# Reshaping a nanobody against a Streptomyces DsbA family protein

An arginine, long and positively charged, stands on a helix of our target, a DsbA family protein from Streptomyces. The binder is a nanobody with three loops, CDR1 to CDR3.

Target: MSDSTTTRPVVLDVWCELQCPDCRTALDDVRALRARYGDLLEPRLRHFPLEKHRHAYAAAQAAEEAAEQGAGWPYVEAVLASTEELAARGEPFLVETARALGLDAEEFDTALIDGRHFLTVDADQAEGKAIGVTGTPTYVIDGERFDGGKSQEGLRERVEAVVDRLLGRAPSSK

Starting binder: QVQLQESGGGLVQPGGSLRLSCAASGTIIRLLDMGWYRQAPGKERELVASITSDGSTNYAESVEGRFTISRDNVKNTLYLQMNSLKPEDTAMYYCRDWWGTSWGQGTQVTVSS

A model of the two together, with the target as the first chain:
């Protein structure tokens, strides 16, 4: 009897949108978690553009195009470093960021104009709403949702506790 | 889609040198945090050397001073220069970007007298 399911990496869904400054802090947490757990933890970017942020949908599509060009996370990090520029400039900022990173900016611009990734982003947002995501950043792991709520203090520790449990690691003393 | 192809392994005597290559396609290696990993028979995979997108490097204690990670952004290729090789360096070697979730076939390094 083959058993291919008990050694799979733990998936961490990170619900973000690129006009949200708090999502930059989420990237720092994801890097720390990945450093601790290595290939036992698989982070995935999930799009949750907030309606109050005018350019969040376009930025999510931009992140998908960057991922298709092999640079999704570097692009997300670059945009989140300057959320005020995104807020002020919109799609020109998104394309300029792609060019500065050396991505194919003409294909990038075409993808935004054509709405190439719109359905992917829309499906993510719908799923996020269906599972109770109301803001960003929000982590989801093993069906359990974690958000900043009152503050982001202890959020990484709470995620670590779940990951340790799923991997069969005894937690250290409380 | 990102594809990484390891090469450059082989059989070498203790004290010898090898240069491993990791050719990348579907990505721009300059933008990635990358690492070389190794797995000896019956052991877990371990990180050997890493290089961040801004060029900072880090090494496992067991190889520091003997191995050098580098990349050629024109050729879109990551390298591992391995000097003063020891029998305990015998392993299958893999390259991978920080965000990657799958492993390639790797390249075998065998150090024996």
């Amino acid at each position: 009897m083959s058993d291919s399911t008990t050694t799979r990496p733990v998936v961490l869904d990170v619900w973000c949108e690129l006009q949200c400054p708090d999502c930059r802090t989420a990237l720092d947490d994801v890097r720390a978690l990945r450093a601790r757990y290595g290939d036992l933890l698989e982070p995935r970017l999930r799009h949750f553009p907030l309606e109050k942020h005018r350019h969040a949908y376009a930025a999510a599509q931009a992140a998908e195009e960057a991922a298709e060009q092999g640079a999704g996370w570097p692009y997300v990090e670059a945009v989140l470093a300057s959320t005020e520029e995104l807020a002020a400039r919109g799609e020109p900022f998104l394309v300029e960021t792609a060019r500065a990173l050396g991505l194919d900016a003409e294909e990038f611009d075409t993808a935004l104009i054509d709405g190439r990734h719109f359905l992917t982003v829309d499906a993510d947002q719908a799923e996020g709403k269906a599972i109770g995501v109301t803001g960003t950043p929000t982590y989801v792991i093993d069906g359990e949702r974690f958000d900043g709520g009152k503050s982001q203090e202890g959020l990484r520790e709470r995620v670590e506790a779940v990951v340790d449990r799923l991997l069969g690691r005894a937690p250290s003393s409380k | 889609q990102v594809q990484l192809q390891e090469s450059g392994g082989g059989l070498v005597q203790p004290g010898g040198s090898l240069r491993l290559s990791c050719a990348a396609s579907g990505t721009i290696i300059r933008l990635l945090d990358m690492g070389w990993y190794r797995q000896a028979p019956g052991k877990e995979r371990e990180l050997v050397a890493s290089i961040t997108s801004d060029g900072s490097t880090n090494y496992a204690e067991s190889v520091e001073g003997r191995f050098t990670i580098s990349r050629d952004n024109v050729k879109n290729t990551l390298y591992l220069q391995m000097n003063s090789l020891k029998p305990e360096d015998t392993a299958m070697y893999y390259c991978r970007d920080w965000w990657g979730t799958s492993w390639g076939q790797g390249t075998q390094v065998t150090v024996s007298s």

Every structure and outcome here comes from computation, not from an assay. Numbering is sequential along each chain, not by antibody convention. Each candidate makes replacements in the best binder so far, the incumbent, and only winning replacements carry forward.

## R to Y at position 96

Binder R96 lies in CDR3, its contacts unknown because the starting pose is uncertain. Is tyrosine a predicted gain, loss or neutral change?

Prediction: Neutral. Y96 only grazes target R34, and the starting design remains the incumbent.

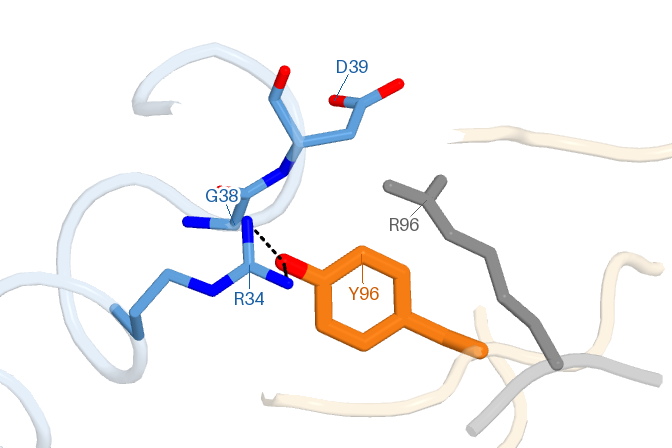
R to Y at position 96 near target R34 and D39, with the old side chain gray, the new orange and target residues blue. Dashes in these pictures mark polar contacts in a single prediction; some don't hold up in repeat predictions, and the text doesn't count them.

## W to F at position 98

Binder W98, also in CDR3, has no reliable contacts either. Should phenylalanine be expected to bind worse?

Prediction: No, far better, making this the incumbent. F98 rests against target R31, R34 and A35, and its backbone hydrogen-bonds to R34. The smaller ring probably fits better along the arginines' nonpolar stems.

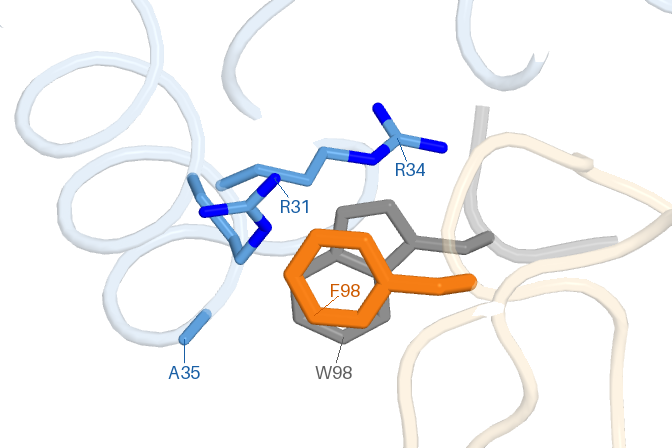
W to F at position 98, beside target R31, R34 and A35.

## L to I at position 31, W to K at position 99

Binder L31, in CDR1, contacts target L101 and L103. Binder W99, in CDR3, lies against target V30, R31, R34, P43 and W73, hydrogen-bonding to E77 and, through its backbone, R34. Does the modelled candidate hold on as well?

Prediction: No, far less well. No reliable pose emerges. Lysine probably cannot fill tryptophan's place, though either replacement could contribute.

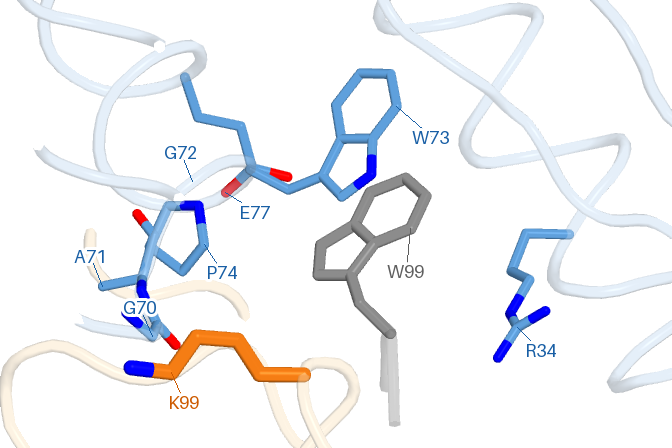
W to K at position 99, laid onto the earlier pose near target R34, W73 and E77.

## F to W at position 98, G to L at position 100

Binder F98 covers target R31, R34 and A35, while binder G100's backbone hydrogen-bonds to R34. Would these replacements give a firmer predicted hold?

Prediction: No, a much weaker one. The pose becomes uncertain. Restoring W98 may explain this alone, so leucine cannot be judged.

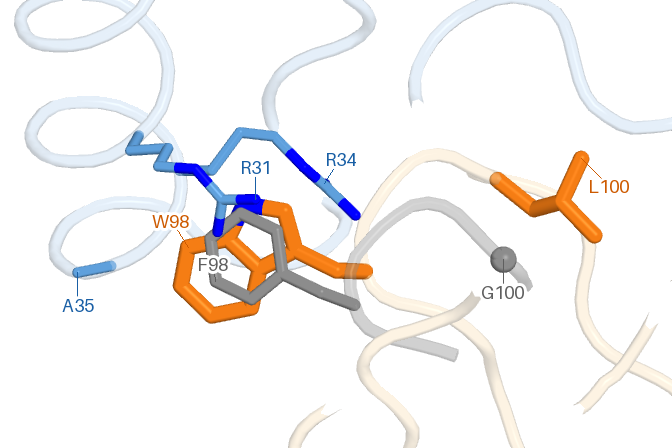
F to W at position 98 and G to L at position 100, near target R31, R34 and A35.

## L to S at position 31, F to V at position 98

Binder L31 meets target L101 and L103, and binder F98 meets the arginine-bearing helix. Is this candidate a predicted improvement?

Prediction: No, a step backward. Binder S31 retains only target L101, and V98 only its backbone bond to target R34. Lost nonpolar contact at either position could be responsible.

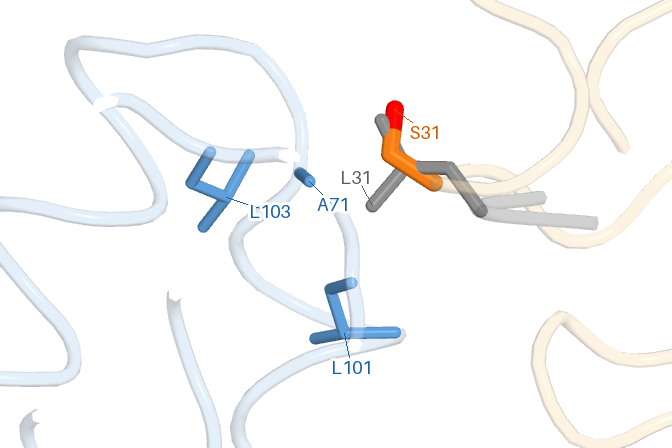
L to S at position 31, near target A71, L101 and L103.

## W to M at position 99, G to Y at position 100

Both binder residues hydrogen-bond to target R34 through their backbones, and W99 also makes broad side-chain contact. Is the predicted result gain, loss or neutral?

Prediction: A large loss. The binder has no dependable placement. Methionine lacks tryptophan's flat face and tyrosine may crowd the loop, but their effects are inseparable here.

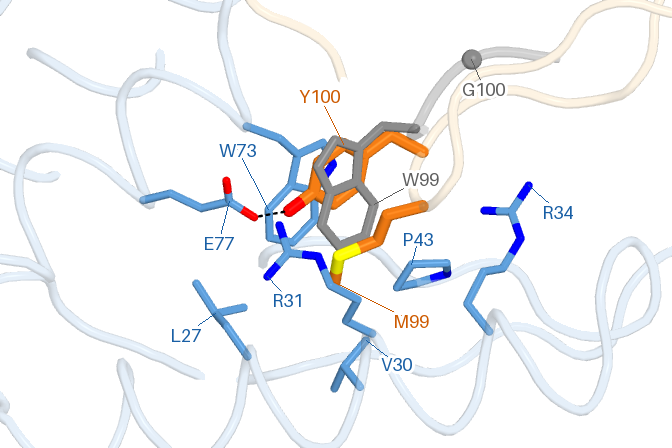
W to M at position 99 and G to Y at position 100, near target V30, R34 and W73.

## W to E at position 99

Binder W99 spans target V30 to W73 and hydrogen-bonds to E77. Should glutamate be expected to bind worse?

Prediction: Yes, far worse. This replacement alone leaves the pose unresolved. Like lysine and methionine, glutamate lacks the large ring that this patch seems to need.

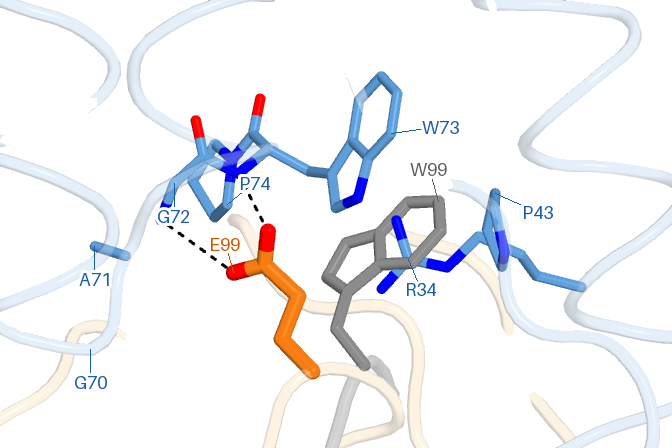
W to E at position 99, near target R34, P43 and W73.

## L to Y at position 31, F to E at position 98

Binder L31 touches target L101 and L103, and binder F98 touches target R31, R34 and A35. Does the modelled grip survive?

Prediction: No, it weakens greatly. No trustworthy pose remains. Glutamate could pair with arginine but may sacrifice packing, and tyrosine may be too bulky.

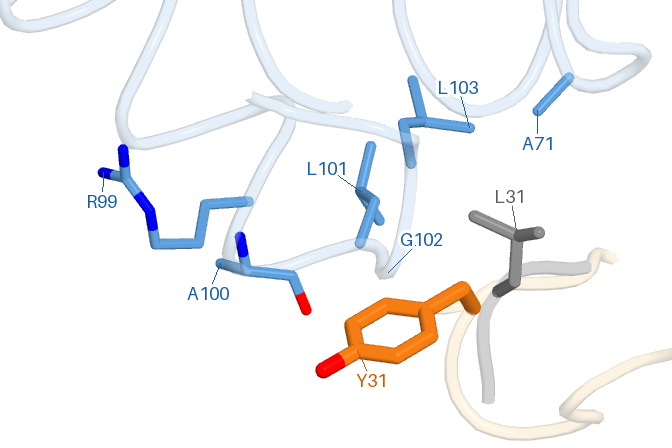
L to Y at position 31, laid onto the earlier pose near target L101 and L103.

## R to P at position 30, D to Y at position 33

In CDR1, binder R30 has no lasting target contact, and D33 sits near the similarly negative target E77. Would this pair hold more firmly in the model?

Prediction: No, far less firmly. The placement is uncertain. Proline may distort the loop, or aspartate's charge may be useful.

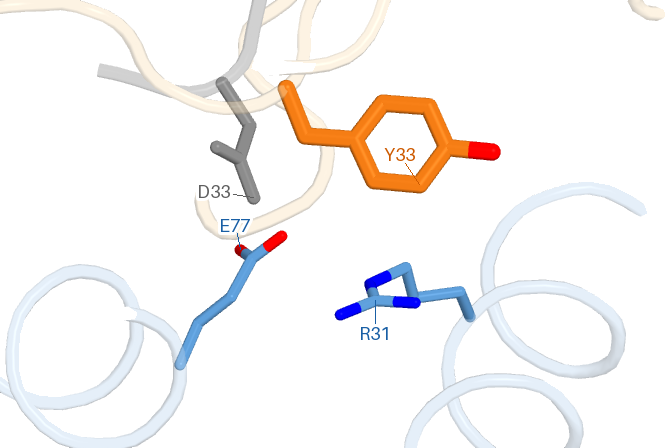
D to Y at position 33, near target R31 and E77.

## L to G at position 32, S to D at position 53

Binder L32, in CDR1, brushes target P74, and binder S53, in CDR2, brushes target E77. Is an improvement predicted?

Prediction: No, a large step backward. The pose is unreliable. Glycine may loosen CDR1, while aspartate may repel target E77.

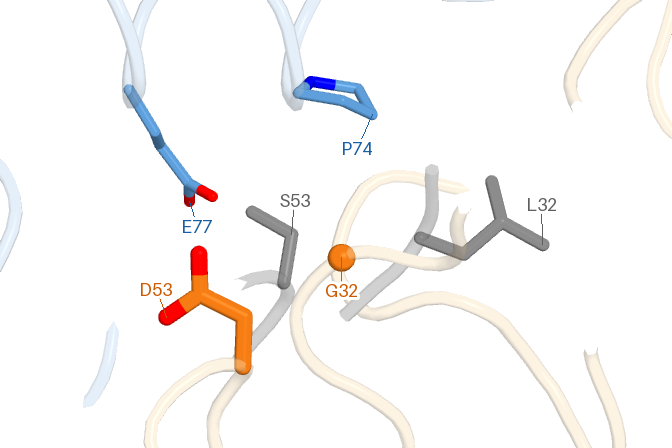
L to G at position 32 and S to D at position 53, near target P74 and E77.

## T to I at position 27

Binder T27, in CDR1, makes no consistent target contact. Is isoleucine a predicted gain, loss or neutral change?

Prediction: Neutral, so the incumbent stays. Binder I27 makes no lasting contact either, which probably explains the tie, although binder W99 now reaches target L27.

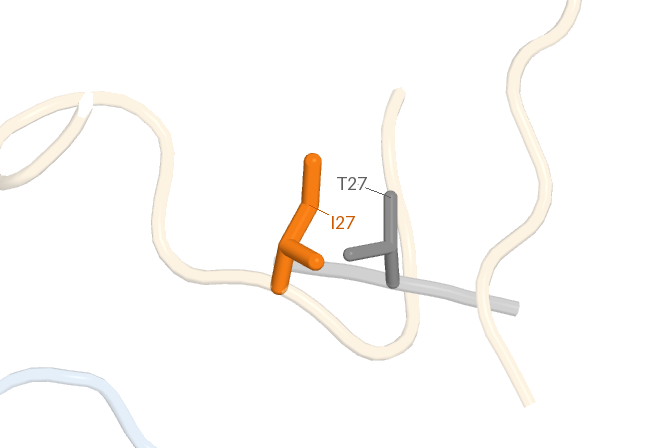
T to I at position 27, with no target residue close enough to draw.

## L to M at position 31, F to Y at position 98

Binder L31 leans on target L101 and L103, and binder F98 on target R31, R34 and A35. Should we expect worse binding?

Prediction: Yes, far worse. Although both replacements are conservative, no convincing pose survives. The earlier contacts do not reveal why.

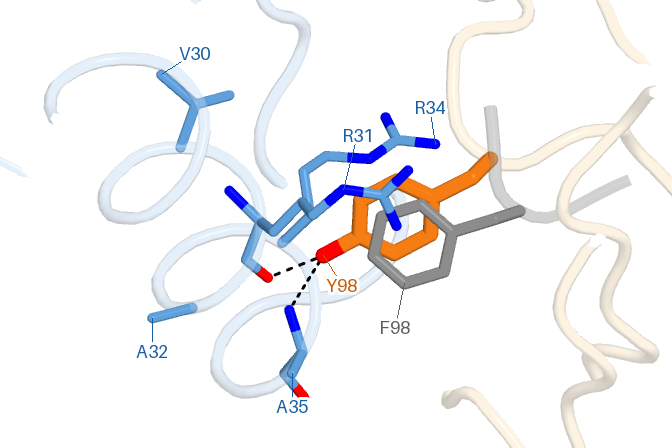
F to Y at position 98, near target R31, R34 and A35.

## F to Q at position 98, W to F at position 99

These two binder rings both contact target R31 and R34. Does the modelled candidate hold on as well?

Prediction: No, far less well. Its pose is undetermined. Removing one ring and shrinking the other probably costs too much packing.

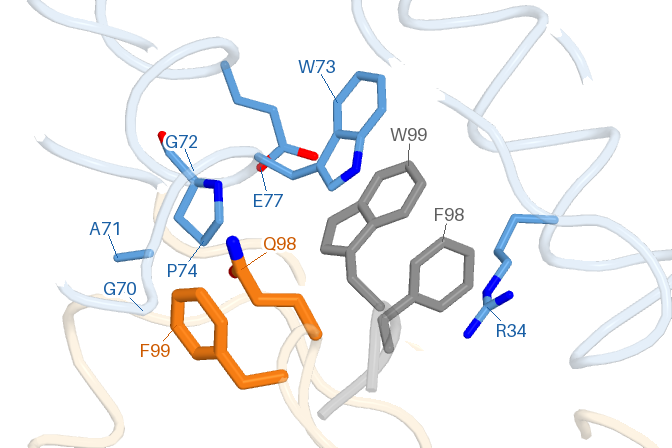
F to Q at position 98 and W to F at position 99, laid onto the earlier pose near target R34, W73 and E77.

## D to N at position 33

Binder D33 lies close to the like charge of target E77. Would uncharged asparagine give a firmer predicted hold?

Prediction: No, a much weaker one. The pose loses its certainty, which proximity to E77 cannot explain. Aspartate's charge may instead help by attracting nearby target R31.

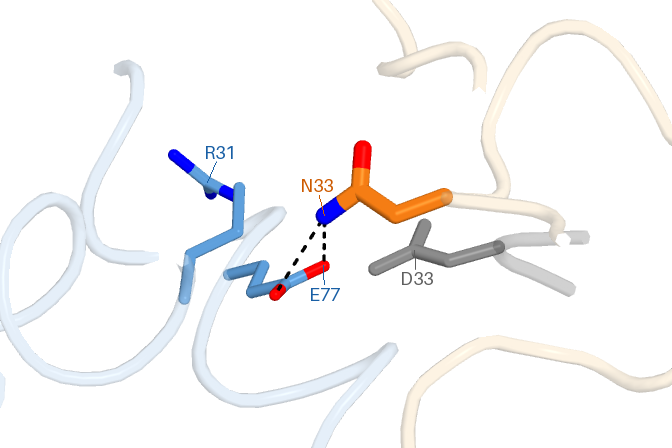
D to N at position 33, near target R31 and E77.

## T to I at position 27, L to A at position 31

Binder T27 has no regular contact, while binder L31 meets target L101 and L103. Is this a predicted improvement?

Prediction: Yes, and it becomes the incumbent. Binder I27 grazes target G70, A31 lightly touches target A71, P74, L101 and L103, and binder L32 gains target A71. Since isoleucine alone was neutral, alanine probably matters, alone or in combination, perhaps letting CDR1 settle closer.

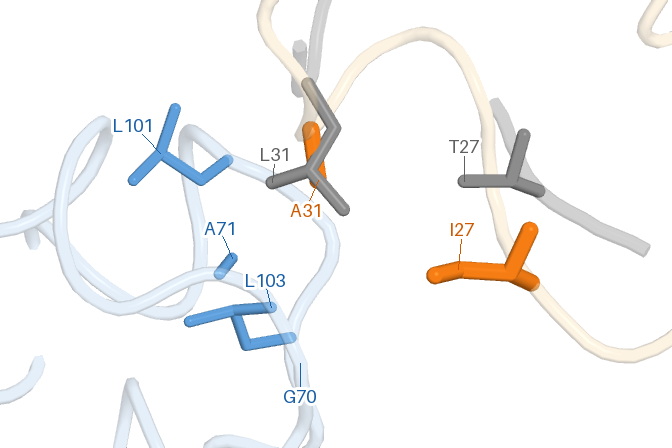
T to I at position 27 and L to A at position 31, near target G70, A71, L101 and L103.

## D to P at position 33, F to I at position 98

Binder D33 neighbors target E77, and binder F98 covers target R31, R34 and A35. Is the predicted result gain, loss or neutral?

Prediction: A large loss. Binder I98 keeps those contacts and P33 meets target R31, but the pose shifts. Binder W99 gains target E77 while losing its backbone bond to R34, and binder L32 leaves target A71. Removing aspartate's charge may again contribute.

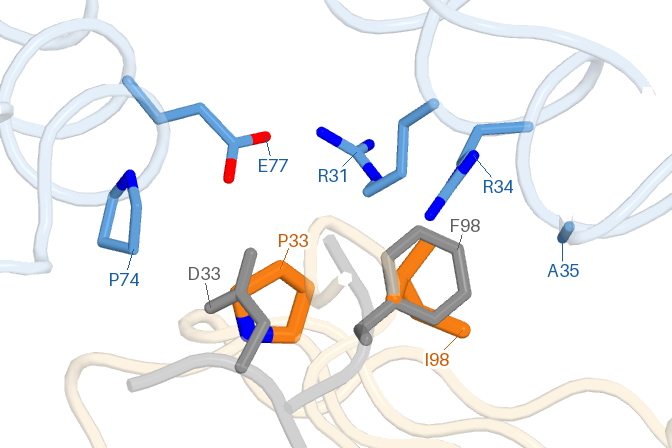
D to P at position 33 and F to I at position 98, near target R31, R34 and E77.

## F to W at position 98

Binder F98 packs against target R31, R34 and A35, with a backbone bond to R34. Is tryptophan expected to bind worse in this incumbent?

Prediction: Yes, worse. Packing persists, but the pose moves, and binder positions 98 and 99 lose their backbone bonds to target R34. Binder L32 and L47 also lose contacts, while Q1 and V2 gain some around target Q69. The larger ring probably displaces the loop.

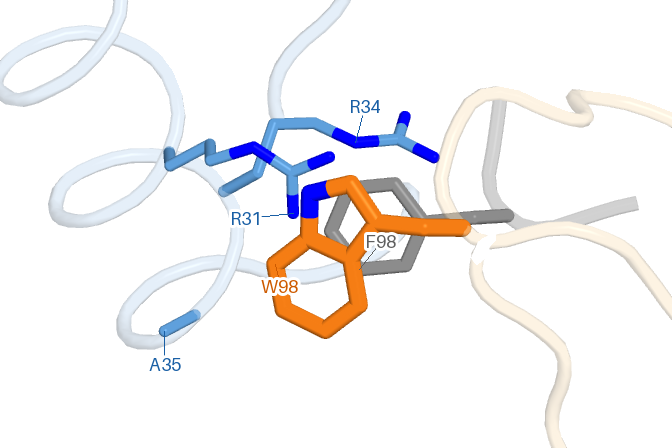
F to W at position 98, beside target R31, R34 and A35.

## I to N at position 28, R to L at position 30

In CDR1, binder I28 skims target G102, and R30 has no stable contact. Would this pair hold more firmly in the model?

Prediction: Yes, more firmly, and it becomes the incumbent. Binder N28 packs against target L101 with a backbone-to-backbone hydrogen bond, while L30 still lacks steady contact. The pose shifts: binder Q1 and V2 engage target Q69 and G70, L32 and L47 lose contacts, and F98 loses its backbone bond. The new backbone pairings may explain the gain, but neither replacement is isolated.

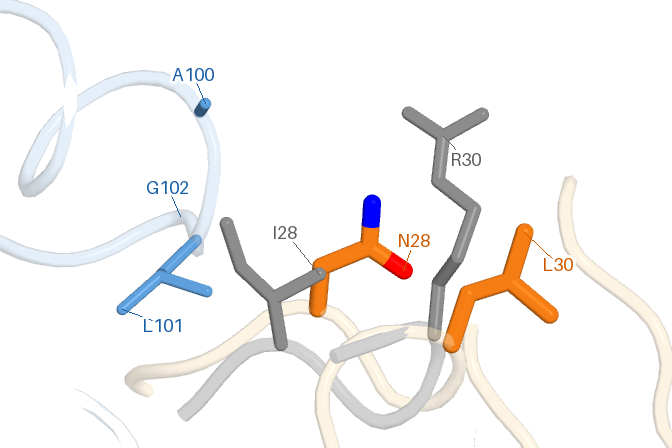
I to N at position 28 and R to L at position 30, with the old binder laid onto the new pose near target A100, L101 and G102.

## What this target wants

That candidate is the overall best, with a confident modelled interface and far better predicted binding than the start. It carries I27, N28, L30, A31 and F98.

Final binder: QVQLQESGGGLVQPGGSLRLSCAASGINILALDMGWYRQAPGKERELVASITSDGSTNYAESVEGRFTISRDNVKNTLYLQMNSLKPEDTAMYYCRDFWGTSWGQGTQVTVSS

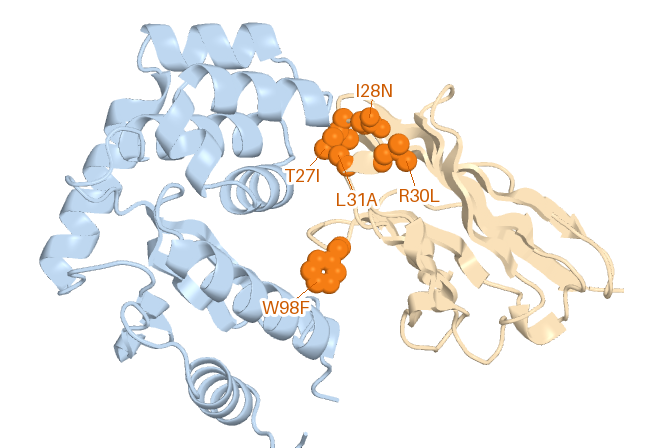
The final complex, target pale blue and binder pale orange, with side chains changed from the start as orange spheres.

The predictions favor two aromatic rings in CDR3: phenylalanine at 98 against target R31, R34 and A35, and tryptophan at 99 across target L27, V30, R31, R34, W73, P74 and E77. Binder G100 supplies a backbone bond to target R34, though it was never replaced alone.

In CDR1 they favor aspartate at 33, which ends up salt-bridged to target R31, and a small nonpolar residue at 31. Binder I27, N28 and A31 meet the target's L101 and L103 patch, L32 covers target P74, and the binder's first two residues add hydrogen bonds at target E68 and Q69.

They argue against enlarging the ring at 98, giving up tryptophan at 99, or neutralizing position 33 merely because a like charge sits nearby.